# An antibody Fv against a mite COX assembly protein

The target is the COX assembly mitochondrial protein of Sarcoptes scabiei.

Target sequence: MPEVINHSDDDLLHRKGDPNDRSLRRIEVNVSIAKIVRERSKNVKCAEYKKAFHQCYLDHPLQMFFMCQKESRAFRDCVEKWFFDKNFNEECKEIYLKHRSEFRKTGIPQPIDFNT

Starting antibody, each chain numbered sequentially: VH: EVKLHQSGAELVNPGASVKISCKAPGYLFRTNAMEWVKQRPGHGLEWIGEINPGFGTANYNEKFKDKATFTADTSSNTAYMQLSSLTSDDSAVYYCAKDMFLYWGQGTTVTVSS VL: DIELTQSPSSMYASLGERVTITCKASQDIDNELNWFQQKPGKSPKTLIYHADKLKDGVPSRFSGSGSGQDYSLIISSLEFEDMGIYYCLQNYLNPVTFGGGTKLELK

Backbone model:
Amino acid sequence: MPEVINHSDDDLLHRKGDPNDRSLRRIEVNVSIAKIVRERSKNVKCAEYKKAFHQCYLDHPLQMFFMCQKESRAFRDCVEKWFFDKNFNEECKEIYLKHRSEFRKTGIPQPIDFNT
Amino acid sequence: EVKLHQSGAELVNPGASVKISCKAPGYLFRTNAMEWVKQRPGHGLEWIGEINPGFGTANYNEKFKDKATFTADTSSNTAYMQLSSLTSDDSAVYYCAKDMFLYWGQGTTVTVSS
Amino acid sequence: DIELTQSPSSMYASLGERVTITCKASQDIDNELNWFQQKPGKSPKTLIYHADKLKDGVPSRFSGSGSGQDYSLIISSLEFEDMGIYYCLQNYLNPVTFGGGTKLELK
Repeated sequence: MPEVINHSDDDLLHRKGDPNDRSLRRIEVNVSIAKIVRERSKNVKCAEYKKAFHQCYLDHPLQMFFMCQKESRAFRDCVEKWFFDKNFNEECKEIYLKHRSEFRKTGIPQPIDFNT
Repeated sequence: EVKLHQSGAELVNPGASVKISCKAPGYLFRTNAMEWVKQRPGHGLEWIGEINPGFGTANYNEKFKDKATFTADTSSNTAYMQLSSLTSDDSAVYYCAKDMFLYWGQGTTVTVSS
Repeated sequence: DIELTQSPSSMYASLGERVTITCKASQDIDNELNWFQQKPGKSPKTLIYHADKLKDGVPSRFSGSGSGQDYSLIISSLEFEDMGIYYCLQNYLNPVTFGGGTKLELK
């Protein structure tokens, strides 16, 4: 059962890519970074609106469409505002690039925290 | 079926400018970049570039960087491409595309008169 | 820029025939390849994305395969409405680039 368990640093780096490269593949911009933008807008920038909507839902679980429309619209409008915010998008891009750089250095994937 | 709606055909003079619009459903407009593509009659297709409405920035094919300018109006879910200093080489059908080329607009024909 | 070379440039095929169209990239594009169809006077219609994923609403006789630099579009049993021009595009890196097209005509 011969597995090559001693890989050179060159083999690992070649497989992972250049940690210092800041260029992005099209899928990284349009899928990966876009997800970070969407989740952080909900969980960080719009956290209070998310709490208010969730609390209204807990108070009116069968009637939330009638009782919670104001809270739902406020949350959705907040999320949409941040989705189109240029500086927020750039921040999320930097978060992605930092995580990708660390993965390319170590080979150890780390989850992105959408709550900070 | 998802629809991207482009502005109508243009007949323009050499040296003029034209501005083409592309409207998407709001959920689709928000997902990723709006792409722009040129197709000349009997020729293949060329990527002009894209505008990402979140970043507010455009990426241009180097060939078109002095020809095309992209803008977007997030309140109307509409992207625009302006073509400047028109010549006969700019006579073509122009397409917008969305969601990494899953959806295409109906095309806008630009004819530059001689 | 990533060059895409399509083959053949044109072909004739009979109804019910299996048709294969190929697209070769000048470098590895990690399956970020789409196939689309264009009929005369009409806009492009995407068939396959990510090399082998069938877009919703596209007939199951269409399929895609390949990896690395070499990709194929397959029509398992040709139908009359399949006549037109087929293109590949790479969606891996800017600038996005296109194959030269394959014109498919009834024999």

All structures and outcomes here are model predictions, and none has been measured experimentally.

## CDR-H1, CDR-H2 and the light-chain loops

The first mutant pairs heavy-chain N32S with G54T and comes out behind the starting design in the prediction. Serine gives up the packing of N32 on target N30. Threonine keeps the backbone hydrogen bond to target N89 and reaches A34 and V37, but the pose shifts and heavy-chain A33 loses its hydrogen bond to target N30. Either mutation could be responsible.

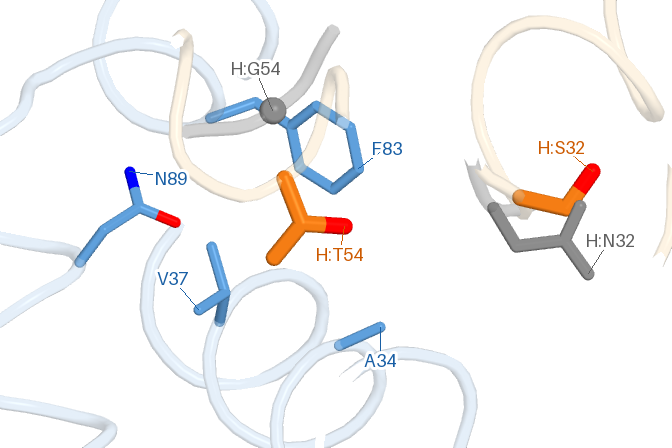
Heavy-chain G54T and N32S near target A34, V37, F83 and N89, with the old binder laid onto the new pose, old side chains in gray, new ones in orange and target residues in blue. The close-ups each come from a single predicted structure, whose polar contacts are dashed; some don't hold up in repeat predictions, and the text doesn't count them.

Light-chain D30E is predicted to boost binding and becomes the running best. Both acids form a salt bridge with target R25, so the contacts do not explain the gain, though the longer glutamate may reach the arginine more comfortably.

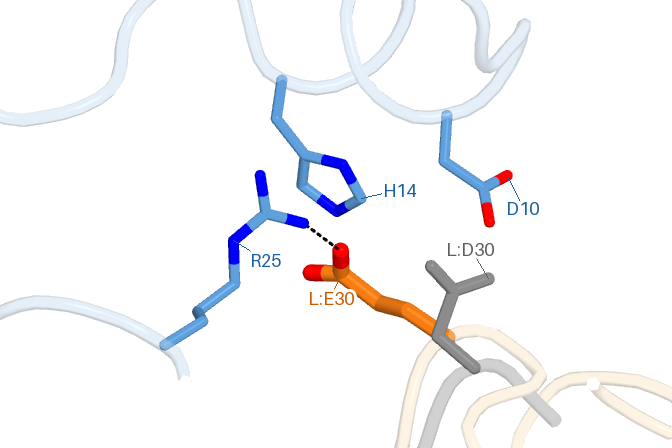
Light-chain D30E with target D10, H14 and R25.

Heavy-chain F55W with light-chain N94V falls far behind in the prediction. Heavy-chain F55 lies against target I33, N89, E90 and K93; the bulkier tryptophan gains V29 but leaves N89 and E90. Valine cannot replace the hydrogen bond from light-chain N94 to target R26, and heavy-chain M100 also loses that arginine. Both sites plausibly suffer.

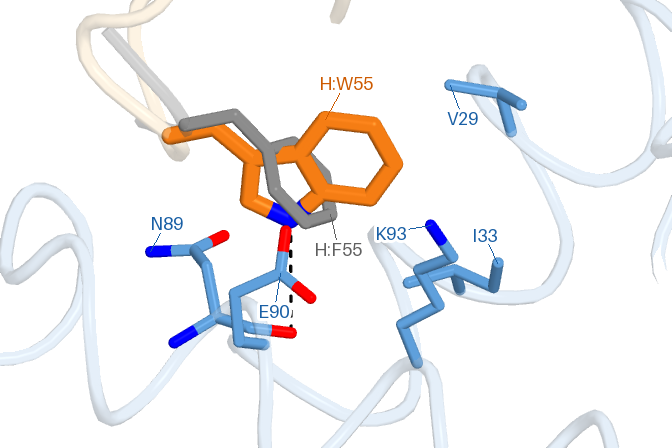
Heavy-chain F55W with target V29, I33, N89, E90 and K93.

## CDR-H3 and its neighbors

Heavy-chain F101D and L102N, together with light-chain E32Q and Y92D, come out ahead in the prediction, and all four join the running best. Light-chain D92 keeps the tyrosine's packing on target R25 and backbone hydrogen bond with R26, and adds salt bridges to R15 and R25, although light-chain E30 loses its own. Light-chain Q32 still rests on target I27, and heavy-chain D101, like the phenylalanine, only grazes R26.

Heavy-chain N102 now meets target I5, while heavy-chain Y27 and T31 pick up the same N-terminal tail. Better charge pairing and a hold on the tail may both help, but no single mutation can be credited.

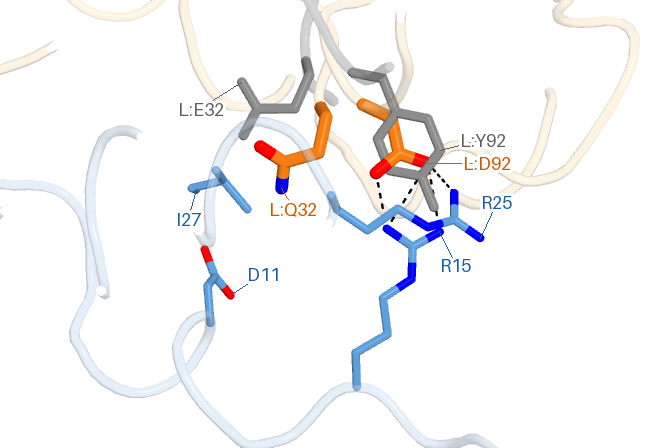
Light-chain Y92D and E32Q with target D11, R15, R25 and I27.

Heavy-chain N32F plus A33N is predicted to diminish binding sharply. The new N33 hydrogen-bonds to target N30, as the alanine backbone did, but F32 finds no lasting partner. The pose moves, pulling heavy-chain Y27 off target P2 and V4, and heavy-chain F29 off target F84.

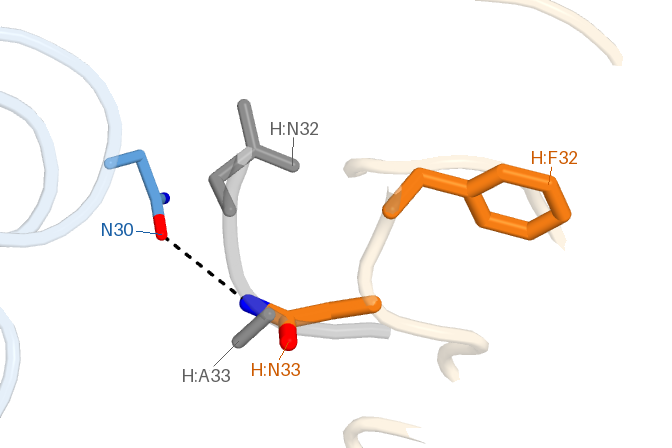
Heavy-chain A33N and N32F with target N30.

A large predicted loss follows heavy-chain D99W. The aspartate hydrogen-bonds to target H7 and the backbone of I5, whereas tryptophan merely brushes R26. Again the pose shifts and the same Y27 and F29 contacts go. A small polar side chain here appears to anchor the tail in a way that a large ring cannot.

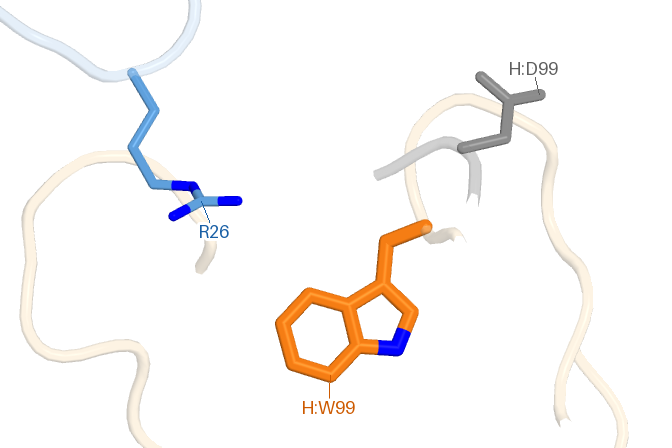
Heavy-chain D99W with target R26, the old binder laid onto the new pose.

## Around target N30 and F84

On its own, heavy-chain N32F lands far behind the running best in the prediction. The ring leaves target N30 for R38, and the shifted antibody loses its Y27 and F29 packing. This mutation is therefore enough to cause a large loss without A33N. Since the serine mutant also loses this contact, asparagine's size and polarity may both suit target N30.

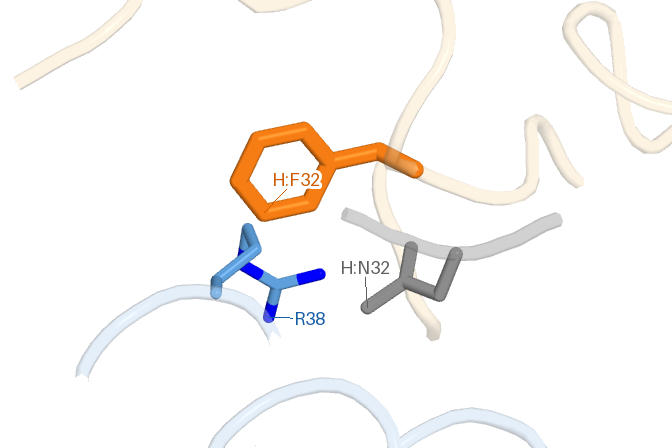
Heavy-chain N32F with target R38, the old binder laid onto the new pose.

Combining heavy-chain N32F with light-chain L93M is also predicted to diminish binding greatly. F32 has no stable contact, and methionine trades the leucine's packing on target R25 for a glancing touch on R26. The pose shifts as well. Methionine offers no rescue, but its own effect is obscured by N32F.

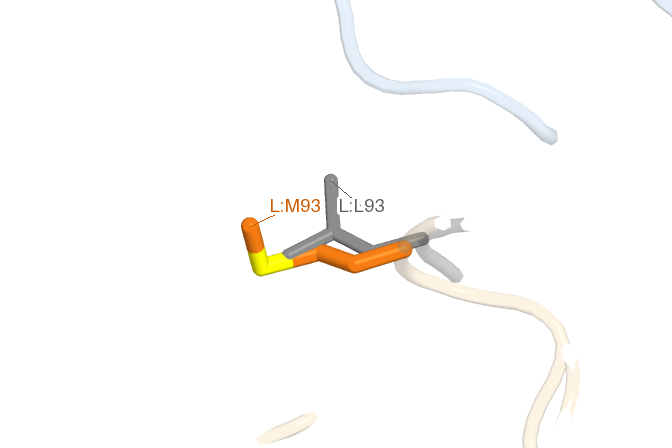
Light-chain L93M, with the old binder laid onto the new pose and no target residue near enough to draw.

Heavy-chain F29L, F55W and D101N with light-chain D28N come out behind in the prediction. Leucine loses the aromatic packing of F29 on target F84 and scarcely reaches F83. W55 now holds target N89 and E90 but not I33 or K93, so in neither mutant does tryptophan cover the whole phenylalanine site. Neither new asparagine has a steady target contact, which points tentatively to the aromatic positions.

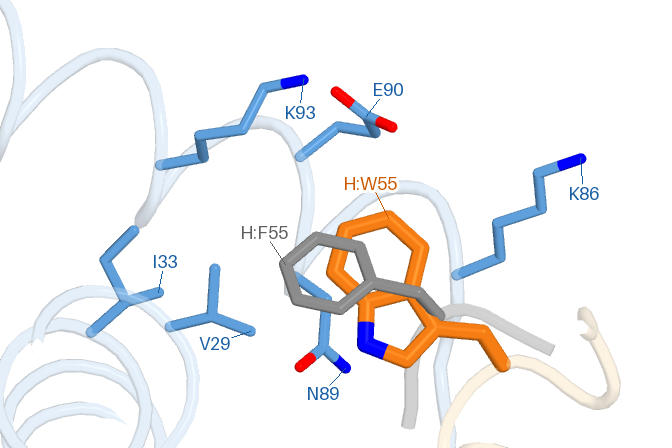
Heavy-chain F55W with target V29, I33, K86, N89, E90 and K93.

## CDR-H1 and the target's N-terminal tail

Heavy-chain Y27Q with R30P is predicted to boost binding, and this mutant takes over as the running best. Glutamine only skims the tail where tyrosine packed on target P2 and V4. Proline gives up the arginine's salt bridge to target E80 but stays on F83 and F84. Meanwhile, heavy-chain T31 leaves target V4, settles against A34 and R38, and hydrogen-bonds to R38. Proline may stiffen the loop in a useful shape, though the two mutations are not separated.

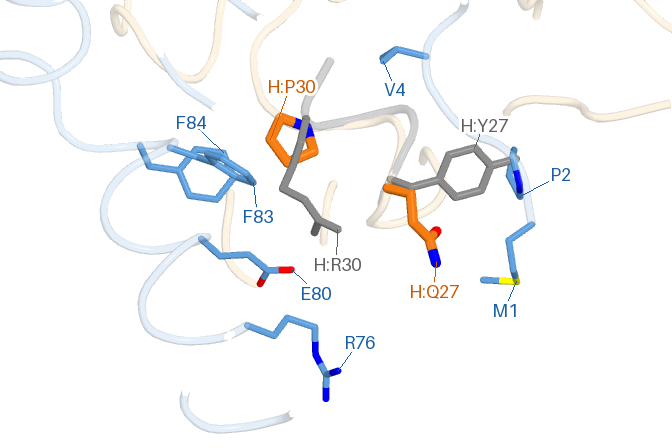
Heavy-chain R30P and Y27Q with target M1, P2, V4, R76, E80, F83 and F84.

With heavy-chain P53A and Y103F, the prediction is about level, and the running best stays. Alanine touches target F84 as proline does. Phenylalanine lacks the hydroxyl for a hydrogen bond to the backbone of target E3, but packs on I5 instead. Both positions seem to tolerate these modest changes.

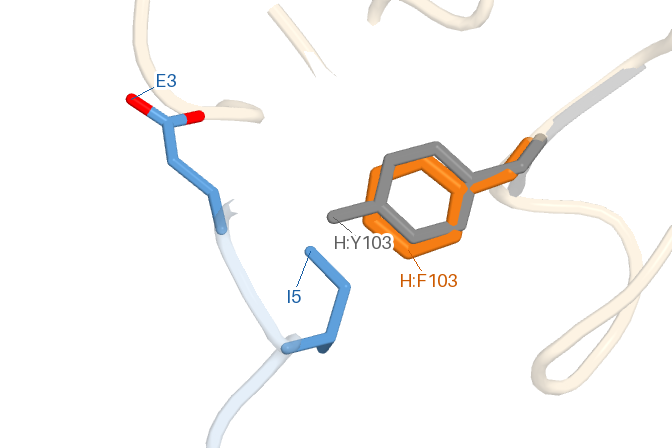
Heavy-chain Y103F with target E3 and I5.

Heavy-chain F29L, N102L and Y103F plus light-chain Y49H are predicted to diminish binding. Heavy-chain N102 and Y103 and light-chain Y49 together hold target E3, I5 and H7, and none of their replacements keeps a steady contact. L29 only grazes the F84 patch, and heavy-chain T31 loses its hydrogen bond to target R38. The loss may be shared between tail and helices.

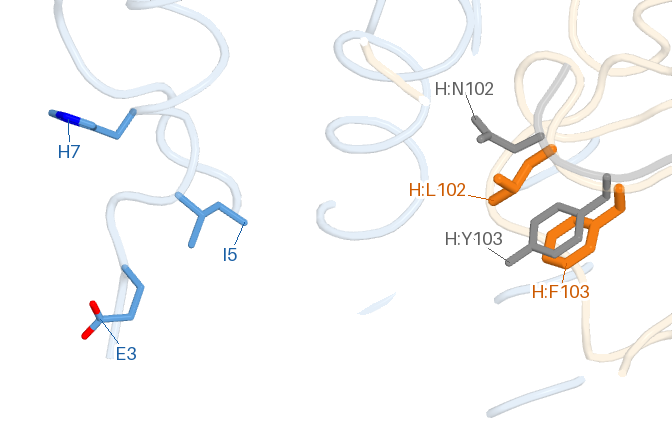
Heavy-chain Y103F and N102L with target E3, I5 and H7.

## The heavy-chain loops on the target's helices

The mutant carrying heavy-chain L28F, F29Q and F55D and light-chain D92N comes out far behind in the prediction. Heavy-chain F28 keeps the leucine's contact with target V4, but Q29 leaves F84 for R38. D55 loses nearly all the phenylalanine's packing and puts an acid in the region of target E90, a likely mismatch. Neutral light-chain N92 retains the backbone hydrogen bond with target R26 but cannot form the salt bridge to R25.

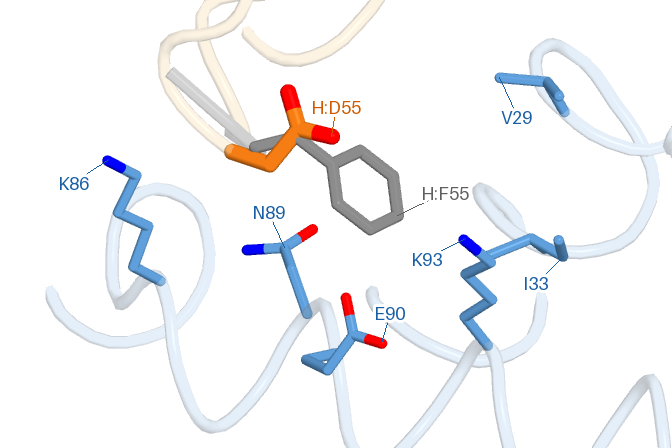
Heavy-chain F55D with target V29, I33, K86, N89, E90 and K93.

Heavy-chain Q27Y with T31S is predicted to diminish binding steeply. The restored tyrosine does not regain the tail. Serine loses the threonine's contacts with target A34 and R38 and hardly meets F83. The pose shifts, and heavy-chain F29, P30 and N32 all lose packing. Threonine's methyl group may help seat the loop, although Q27Y could also contribute.

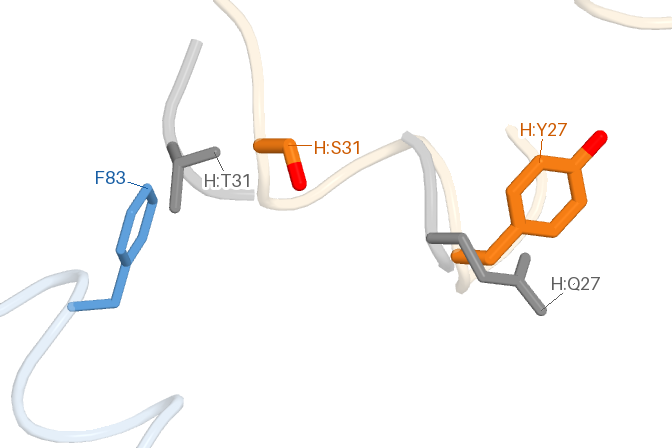
Heavy-chain T31S and Q27Y with target F83, the old binder laid onto the new pose.

Heavy-chain F29M and G54E leave the design far behind in the prediction. Methionine moves from target F84 to R38 and F83, while glutamate lies against N89 without glycine's backbone hydrogen bond. Heavy-chain T31 loses target R38, and heavy-chain N32 loses target N30. Added light-chain salt bridges to target D11 and R15 evidently do not compensate.

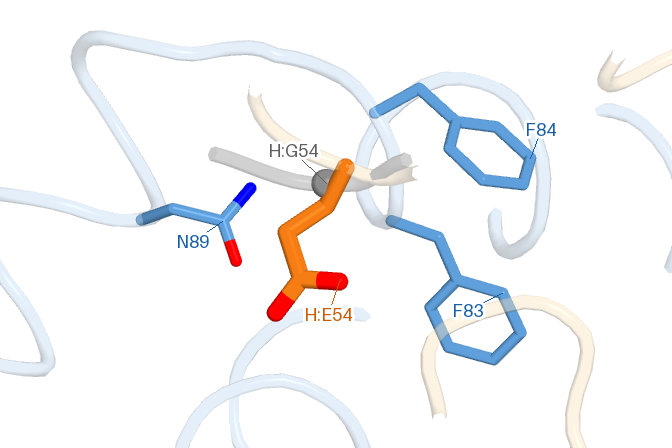
Heavy-chain G54E with target F83, F84 and N89.

## What the target asks of a binder

The best design carries heavy-chain Y27Q, R30P, F101D and L102N and light-chain D30E, E32Q and Y92D. It comes out far ahead of the start in the prediction, with a confidently modelled interface.

Final sequence: VH: EVKLHQSGAELVNPGASVKISCKAPGQLFPTNAMEWVKQRPGHGLEWIGEINPGFGTANYNEKFKDKATFTADTSSNTAYMQLSSLTSDDSAVYYCAKDMDNYWGQGTTVTVSS VL: DIELTQSPSSMYASLGERVTITCKASQDIENQLNWFQQKPGKSPKTLIYHADKLKDGVPSRFSGSGSGQDYSLIISSLEFEDMGIYYCLQNDLNPVTFGGGTKLELK

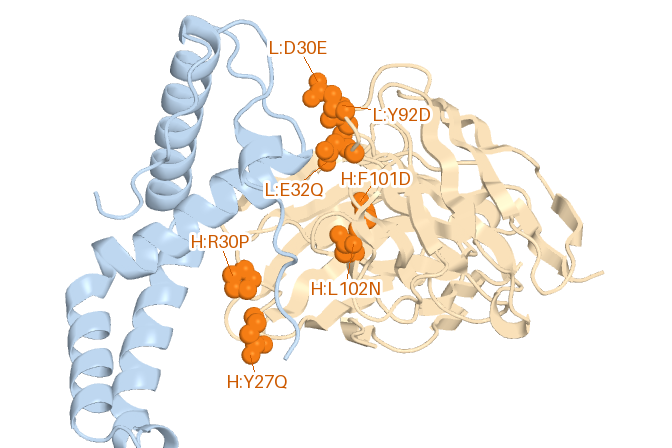
The final complex, with the target in pale blue, the binder in pale orange and side chains that differ from the start as orange spheres.

The predictions favor acids around the target's arginines: light-chain E30 and D92 for R25, and heavy-chain E35 and E50 for R26. Light-chain N94 adds a hydrogen bond to R26, and heavy-chain M100 packs across target R26, I27 and N30.

On the helices, they favor phenylalanine at heavy-chain 29 for target F84 and at 55 for the I33 to K93 patch. Compact heavy-chain P30, T31, N32 and G54 fit against target F83, R38, N30 and N89, respectively. For the tail, they favor polar heavy-chain D99 and N102, with aromatics at heavy-chain 103 and light-chain 49.

The clearest things to avoid are the large rings of heavy-chain N32F and D99W, each very costly in the prediction by itself. Every mutant replacing heavy-chain F29, G54 or F55 also falls behind, though always with other mutations present, so those preferences are less certain.